A glutamine partway along a helix lay at the centre of the binding site on the target, a HepT-like domain-containing protein from unclassified Betaproteobacteria. Small and nonpolar residues ran along the same helix, with arginines and glutamates around them.

Target sequence: MPASFEDQLAVVEELLREVQRMEAGEKRASGARALDGYERELRLAGLAQRIAQAYTIIEGVLAYVARRIDRAPLTGEDWRKKLITKCSQALDTPKRSAVISAALAEDLLELCEFRHVVRNIYPTRLEESRVRENLRRLIRAARDFNAQSREFAAGLGKAKRGRRRLRGQTASTAP

The starting design was a minibinder of 67 residues, folded into two helices: SKELDKQFAKYLKDSGKALKAFNKAYEALKKDAKSPKNKKDFLKAKAALSKQFDIYDVLQKKFLAEN

Predicted structure:
Amino acid sequence: MPASFEDQLAVVEELLREVQRMEAGEKRASGARALDGYERELRLAGLAQRIAQAYTIIEGVLAYVARRIDRAPLTGEDWRKKLITKCSQALDTPKRSAVISAALAEDLLELCEFRHVVRNIYPTRLEESRVRENLRRLIRAARDFNAQSREFAAGLGKAKRGRRRLRGQTASTAP
Amino acid sequence: SKELDKQFAKYLKDSGKALKAFNKAYEALKKDAKSPKNKKDFLKAKAALSKQFDIYDVLQKKFLAEN
Repeated sequence: MPASFEDQLAVVEELLREVQRMEAGEKRASGARALDGYERELRLAGLAQRIAQAYTIIEGVLAYVARRIDRAPLTGEDWRKKLITKCSQALDTPKRSAVISAALAEDLLELCEFRHVVRNIYPTRLEESRVRENLRRLIRAARDFNAQSREFAAGLGKAKRGRRRLRGQTASTAP
Repeated sequence: SKELDKQFAKYLKDSGKALKAFNKAYEALKKDAKSPKNKKDFLKAKAALSKQFDIYDVLQKKFLAEN
């Protein structure tokens, strides 16, 4: 059976909990003790990989919207960026609200670039400041996405009930 | 397709589990970085997460080609 968008909300909620655990773990580490060069390298690489994976889960939920709700392909170079941008826009055909705000889309575009760095270009040249900046961005993005995906799902439910109600009625009371 | 929908749903659940496992392995390594077991578990969790990236890239190519 195909998964519904509501099934994805559980994934998003669990993701937020894991991202919050990453934040808490990093706060304890920064206040505890100095790490040797080996431990620091493992910590930074592992943190960067977790940031990139958390972003990729969010992207995967947006891809569900493109496939199952929009039913329109996103092709060509920069398809990830096109996906994020399209999900920040309301559509008329099909009728749907924006899935994410413009501010969340900006955060996701930056995380998308960071994912590219982690995966392909600079796996061993991670600056701690860049990793920590993207951790802060991820925490904000995961929190915002959890709230906004729930608002989007609620809007889908209201639209379905509204269409059924209009079909069952013979008259409008609108001015 | 229905099969692609199932693969995406499985990926999302599996990648969330892999992230959770990596968080756990990282916390253990933080407590005792000299433990050979903790190093092994951390490297295993890192490899498992990397596999999830590869799975997603394949799924996205199939999704884009289907549509």

That glutamine, target Q53, met both binder helices, forming a hydrogen bond with Y11 on the first and lying against L49 and F53 on the second. All structures and outcomes described here were computed, by building models of each interface and evaluating them, and none was measured.

## Design 1: Y56F

The substitution Y56F gave a poorer predicted binder than the starting design. On the binder's second helix, Y56 had rested against target T56, E59 and G60 and formed a hydrogen bond with E59. Phenylalanine, which lacks the hydroxyl, kept only the contact with T56. Binder Q60 bonded to target E59 instead, but evidently did not compensate. The hydroxyl probably helped seat the ring, and Y56 was retained.

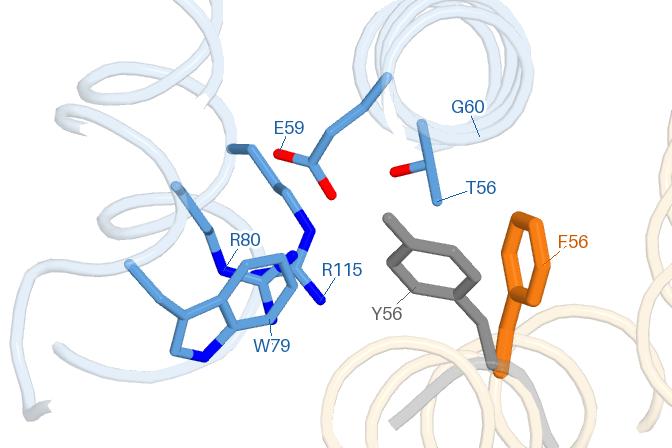
Y56F is shown with the old side chain in gray, the new one in orange, and target residues including T56, E59 and G60 in blue. Dashes in these pictures mark polar contacts in a single prediction; the text counts only contacts that most of the models share.

## Design 2: L49F

With L49F, the design was a poorer predicted binder and was set aside. Binder L49 had fitted against target Q49, R50 and Q53, whereas phenylalanine reached only the glutamines. Hydrogen bonds from binder Y11 to target Q53 and from the binder K46 backbone to target Q49 also disappeared. A rigid ring may have been too bulky for this central position.

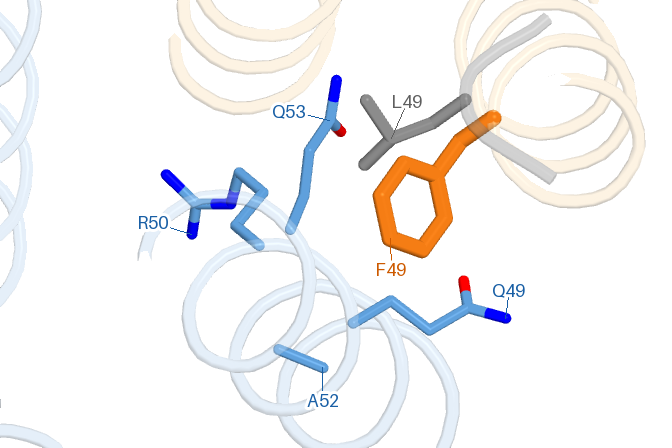
L49F is shown beside target Q49, R50, A52 and Q53.

## Design 3: Y11H

Y11H made a poorer predicted binder. From the binder's first helix, tyrosine had reached target Q53 with a hydrogen bond, while histidine found no lasting contact, presumably because it was too short. Binder S15 took up a bond to Q53 without making good the loss, and tyrosine stayed.

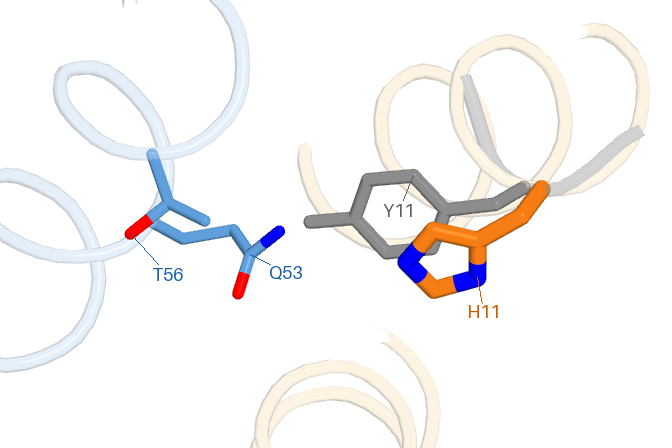
Y11H is shown with target Q53 and T56.

## Design 4: S15T and L49I

Together, S15T and L49I produced a far poorer predicted binder. Threonine kept serine's contact with target I57 and also pressed against target Q53, which lost its bond to binder Y11. On the other binder helix, isoleucine gave up leucine's contact with target R50. Both new side chains branch close to the backbone and could have crowded the centre of the site, but this design could not separate their effects. Neither was kept.

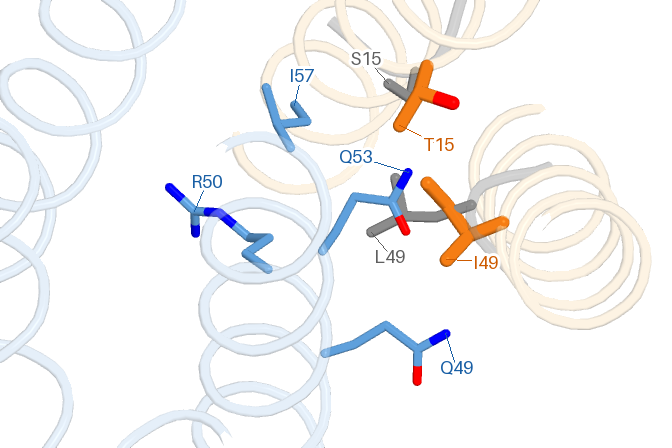
S15T and L49I are shown with target Q49, R50, Q53 and I57.

## Design 5: Y26F

A far poorer predicted binder resulted from Y26F. Late in the binder's first helix, Y26 had lain against target R43 and R50 while bonding to target E26. Phenylalanine stayed against the arginines and touched target G46, but could not make the hydrogen bond. Farther along the helix, binder D5, L12 and S15 also lost contacts, so the penalty may have reflected how the whole helix sat in this particular design. The starting design remained the running best.

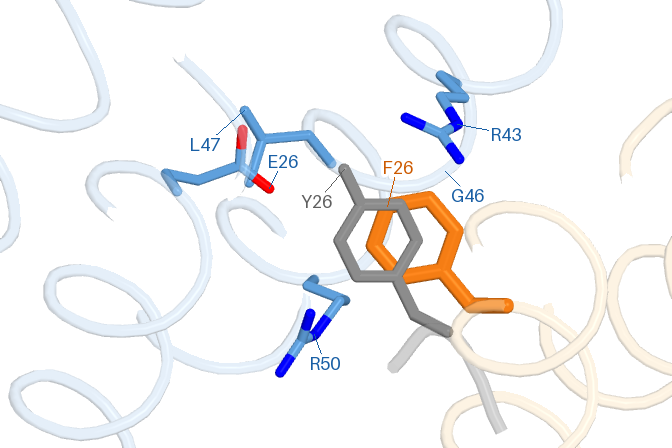
Y26F is shown among target E26, R43, G46 and R50.

## Design 6: F53E

F53E yielded a better predicted binder, which became the running best. On the binder's second helix, phenylalanine had touched target A52, Q53 and R119. Glutamate formed a salt bridge with R119, while binder S15 and S50 gained hydrogen bonds to target Q53 and Q49, respectively. A flexible side chain probably suited this polar patch better than a bulky ring, although charge and shape had changed together.

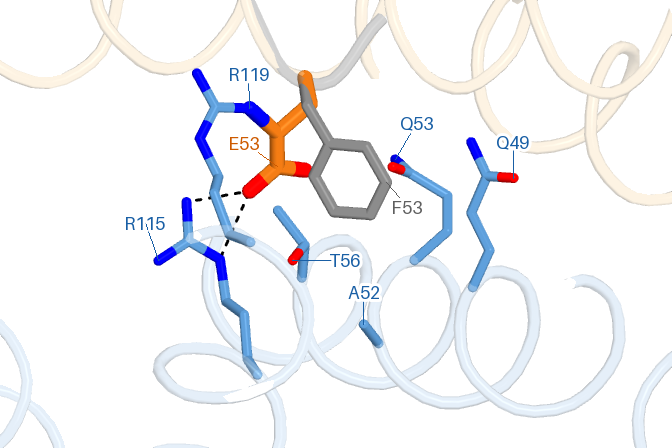
F53E is shown near target A52, Q53, R115 and R119.

## Design 7: L29F

Adding L29F gave a better predicted binder than the running best, and it was carried forward. Leucine, near the end of the binder's first helix, had made no consistent contact with the target. The larger phenylalanine reached target L42, and nearby binder A33 and K39 settled against target E39 and Y38. The ring probably extended the buried nonpolar surface at this end of the interface.

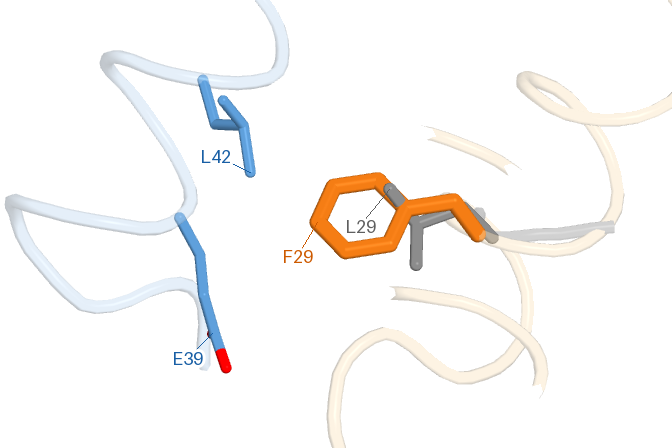
L29F is shown with target E39 and L42.

## Design 8: F8L and K30L

The design carrying F8L and K30L was a better predicted binder and became the running best. Early in the binder's first helix, L8 preserved phenylalanine's contacts with target A63 and Y64 but not G60. At the far end, K30 had touched target A29 and bonded to the backbone of G25, whereas L30 lay against target A29 and R43. Removing a positive charge near arginines may have helped, but neither substitution was tested alone, so the gain belonged to the pair.

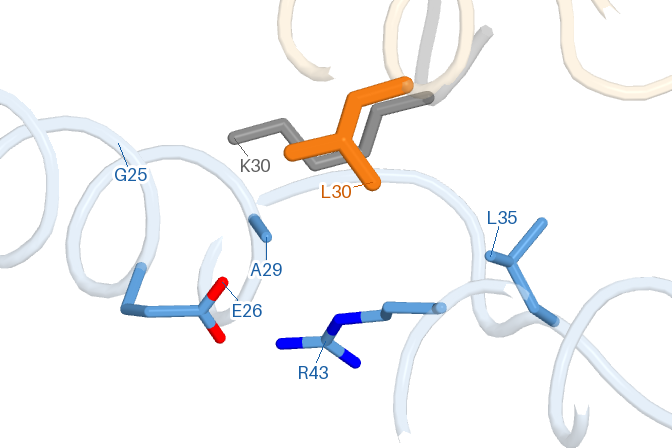
K30L is shown near target G25, A29 and R43.

## Design 9: E53M

E53M left predicted binding about the same. In the running best, binder E53 formed hydrogen bonds with target Q53 and T56 and a salt bridge with R115. Methionine exchanged these for packing across target A52, Q53, T56, R115 and R119. Since an uncharged side chain served as well, the earlier gain at this position may have owed more to removing the ring than to adding a charge. Glutamate stayed.

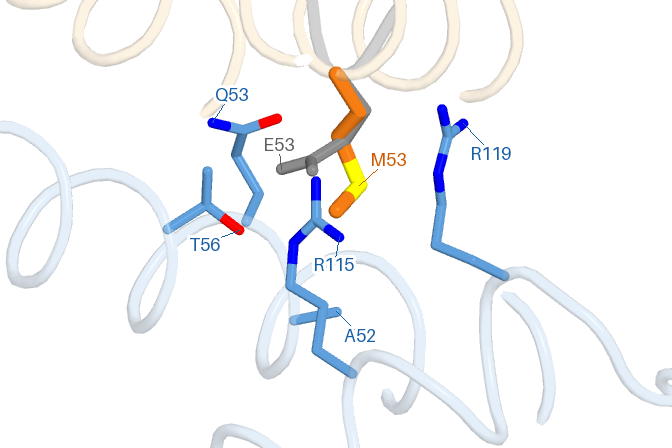
E53M is shown with target A52, Q53, T56, R115 and R119.

## Design 10: Q52R

With Q52R, the design was neither a better nor a poorer predicted binder, and the running best stood. On the binder's second helix, both glutamine and arginine only grazed target Q53, which probably left the added charge little to act on.

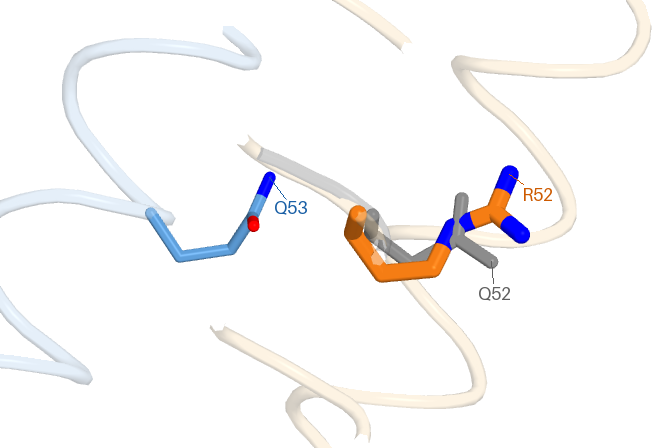
Q52R is shown beside target Q53.

## Design 11: L64Y

L64Y gave a comparable predicted binder and was not adopted. Near the binder's C terminus, leucine had touched target T75 and W79, while tyrosine touched only T75. The contact with W79 from this peripheral position appeared to be dispensable.

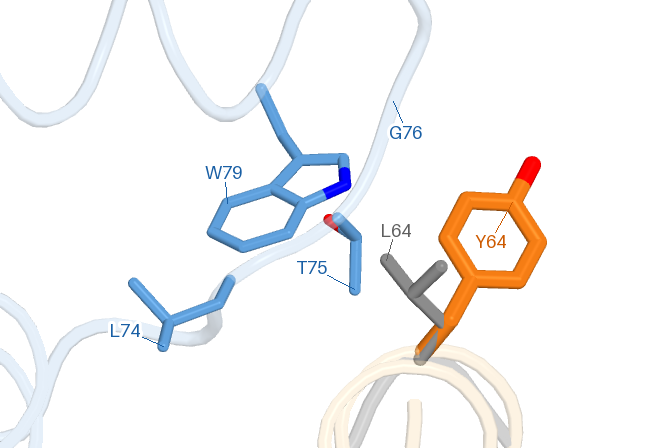
L64Y is shown with target L74, T75, G76 and W79.

## Design 12: L19P

The L19P design was a far poorer predicted binder and was discarded. In the middle of the binder's first helix, leucine had lain against target E18 and R50. Proline lost both, merely brushing target Q53, and the binder shifted on the target. Proline cannot donate the backbone hydrogen bond that a helix needs, so it probably distorted the helix as well as removing useful packing.

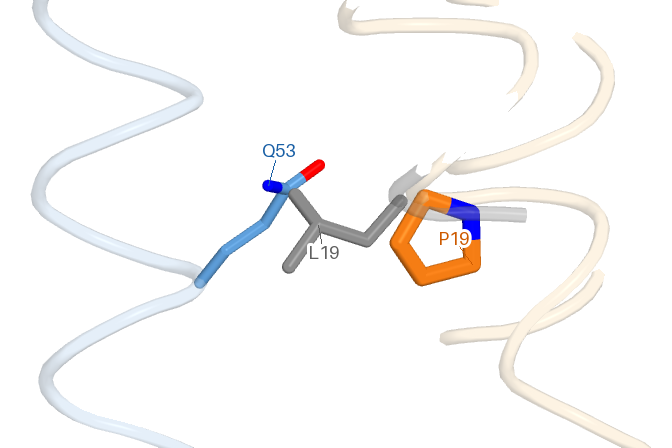
L19P is shown near target Q53, with the old binder laid onto the new pose.

## Design 13: K20R

Predicted binding was essentially unchanged by K20R. From the binder's first helix, lysine and arginine each formed a salt bridge with target E14 and rested against E18. Either long, positive side chain seemed to suit this acidic patch, and lysine was retained.

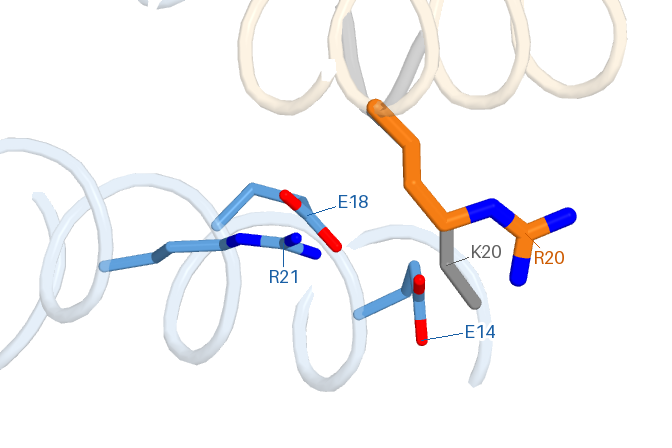
K20R is shown with target E14, E18 and R21.

## Design 14: S15I

S15I made a far poorer predicted binder, so serine stayed. Binder S15 had sat against target I57 and bonded to target Q53. Isoleucine kept only the I57 contact; in addition, binder Y11 lost its bond to Q53 and binder L8 came away from target A63 and Y64. These wider losses suggested too little room for a larger, branched side chain, consistent with the design that contained S15T.

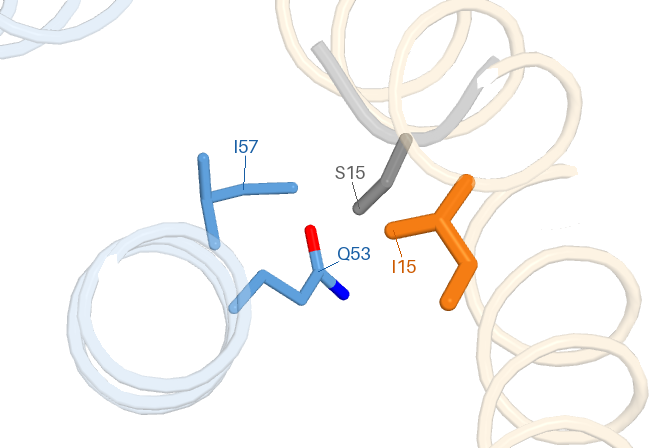
S15I is shown beside target Q53 and I57.

## Design 15: L4T and Y26F

Combining L4T with Y26F gave a predicted binder on a par with the running best. At binder position 4, both side chains only skimmed target R67. Binder F26 lost tyrosine's hydrogen bonds to target E26 and R43 but lay against R43, G46, L47 and R50, while binder L19 gained contacts with target M22, Q53 and A54. This packing may have offset the lost bonds. The contacts did not establish whether L4T or the substitutions already carried forward made Y26F tolerable here, and the pair was not kept.

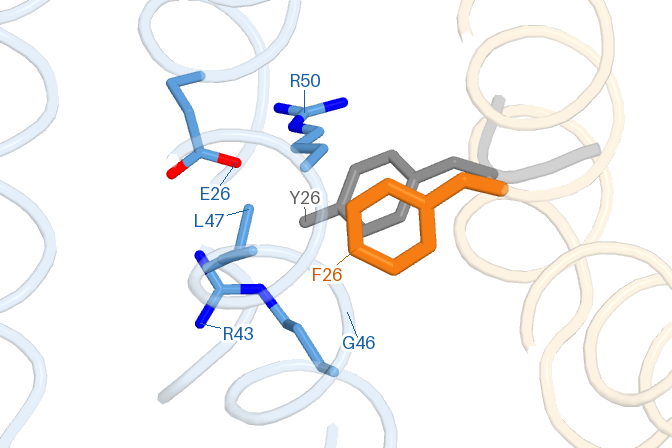
Y26F is shown with target E26, R43, G46, L47 and R50.

## Design 16: D5Y and L49I

D5Y and L49I together left predicted binding much as it was, and neither was adopted. Binder D5 had formed salt bridges with target R67 and R68. Tyrosine instead lay against these and target Y64, bonding to the R67 backbone. Binder I49 again lacked leucine's contact with target R50. The result pointed to S15T as the likelier cause of the loss in design 4, although D5Y could have masked a cost of L49I.

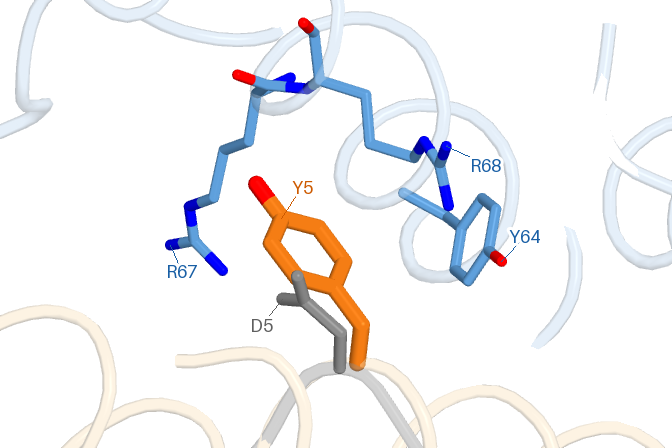
D5Y is shown with target Y64, R67 and R68.

## Design 17: F42I

An equivalent predicted binder came from F42I. Early in the binder's second helix, phenylalanine and isoleucine both met target L42, suggesting that nonpolar surface was sufficient there without a ring. The running best was unchanged.

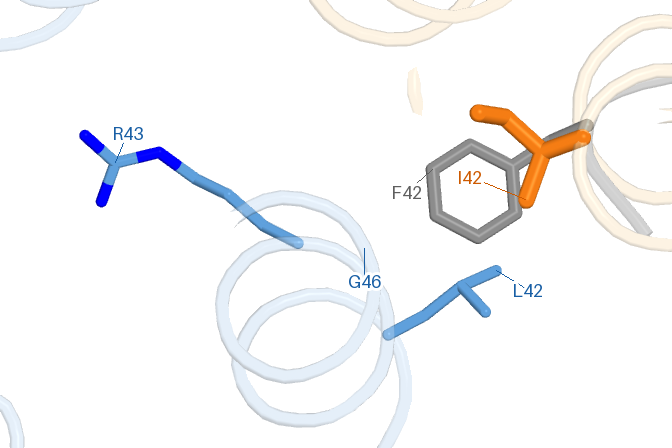
F42I is shown near target L42, R43 and G46.

## Design 18: Y56H

Y56H produced a poorer predicted binder and was not kept. Like phenylalanine at this binder position, histidine touched only target T56, losing tyrosine's contacts with E59 and G60 and its hydrogen bond to E59. Histidine can donate a hydrogen bond, but it probably lacked the reach to make this one.

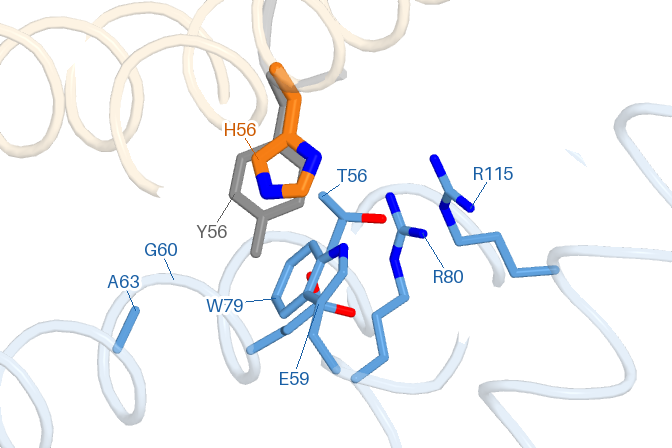
Y56H is shown near target T56, E59 and G60.

## The resulting interface

The best design overall was design 8, a far better predicted binder than the starting design, with a confidently modelled interface. It carried F8L, L29F, K30L and F53E.

Its sequence was: SKELDKQLAKYLKDSGKALKAFNKAYEAFLKDAKSPKNKKDFLKAKAALSKQEDIYDVLQKKFLAEN

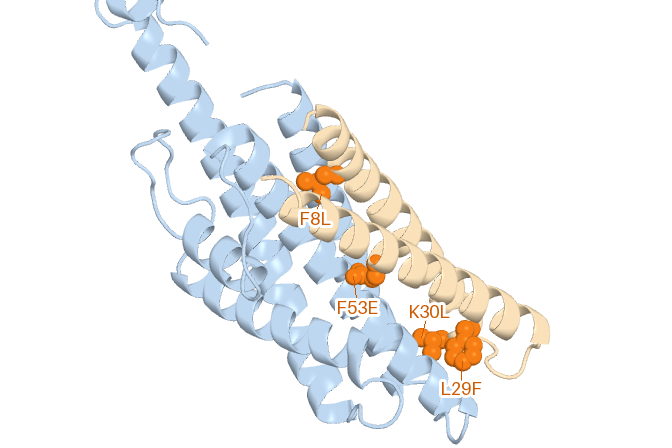
The whole final complex is shown with the target in pale blue, the binder in pale orange, and the side chains that differ from the start as orange spheres.

At the centre of the site, the predictions favored surrounding target Q53 with a tyrosine at binder position 11, a small serine at 15 and a flexible glutamate or methionine at 53. They also favored leucine at binder positions 19 and 49, both against target R50, and a tyrosine at 56 to reach target E59. Tyrosine was the safer choice at binder position 26, where phenylalanine was tolerated in one setting and very costly in another.

Toward the ends of the interface, the predictions favored binder F29 against target L42, along with the paired leucines at binder positions 8 and 30. Binder D54 and D57 complemented the target's arginines, though neither was varied, and positions 20, 42, 52 and 64 accepted the alternatives tried. The changes to avoid in the binder, according to the models, were proline within the first helix, branched bulk at 15, phenylalanine at 49 or 53, and side chains at 11 or 56 that could not make tyrosine's hydrogen bond.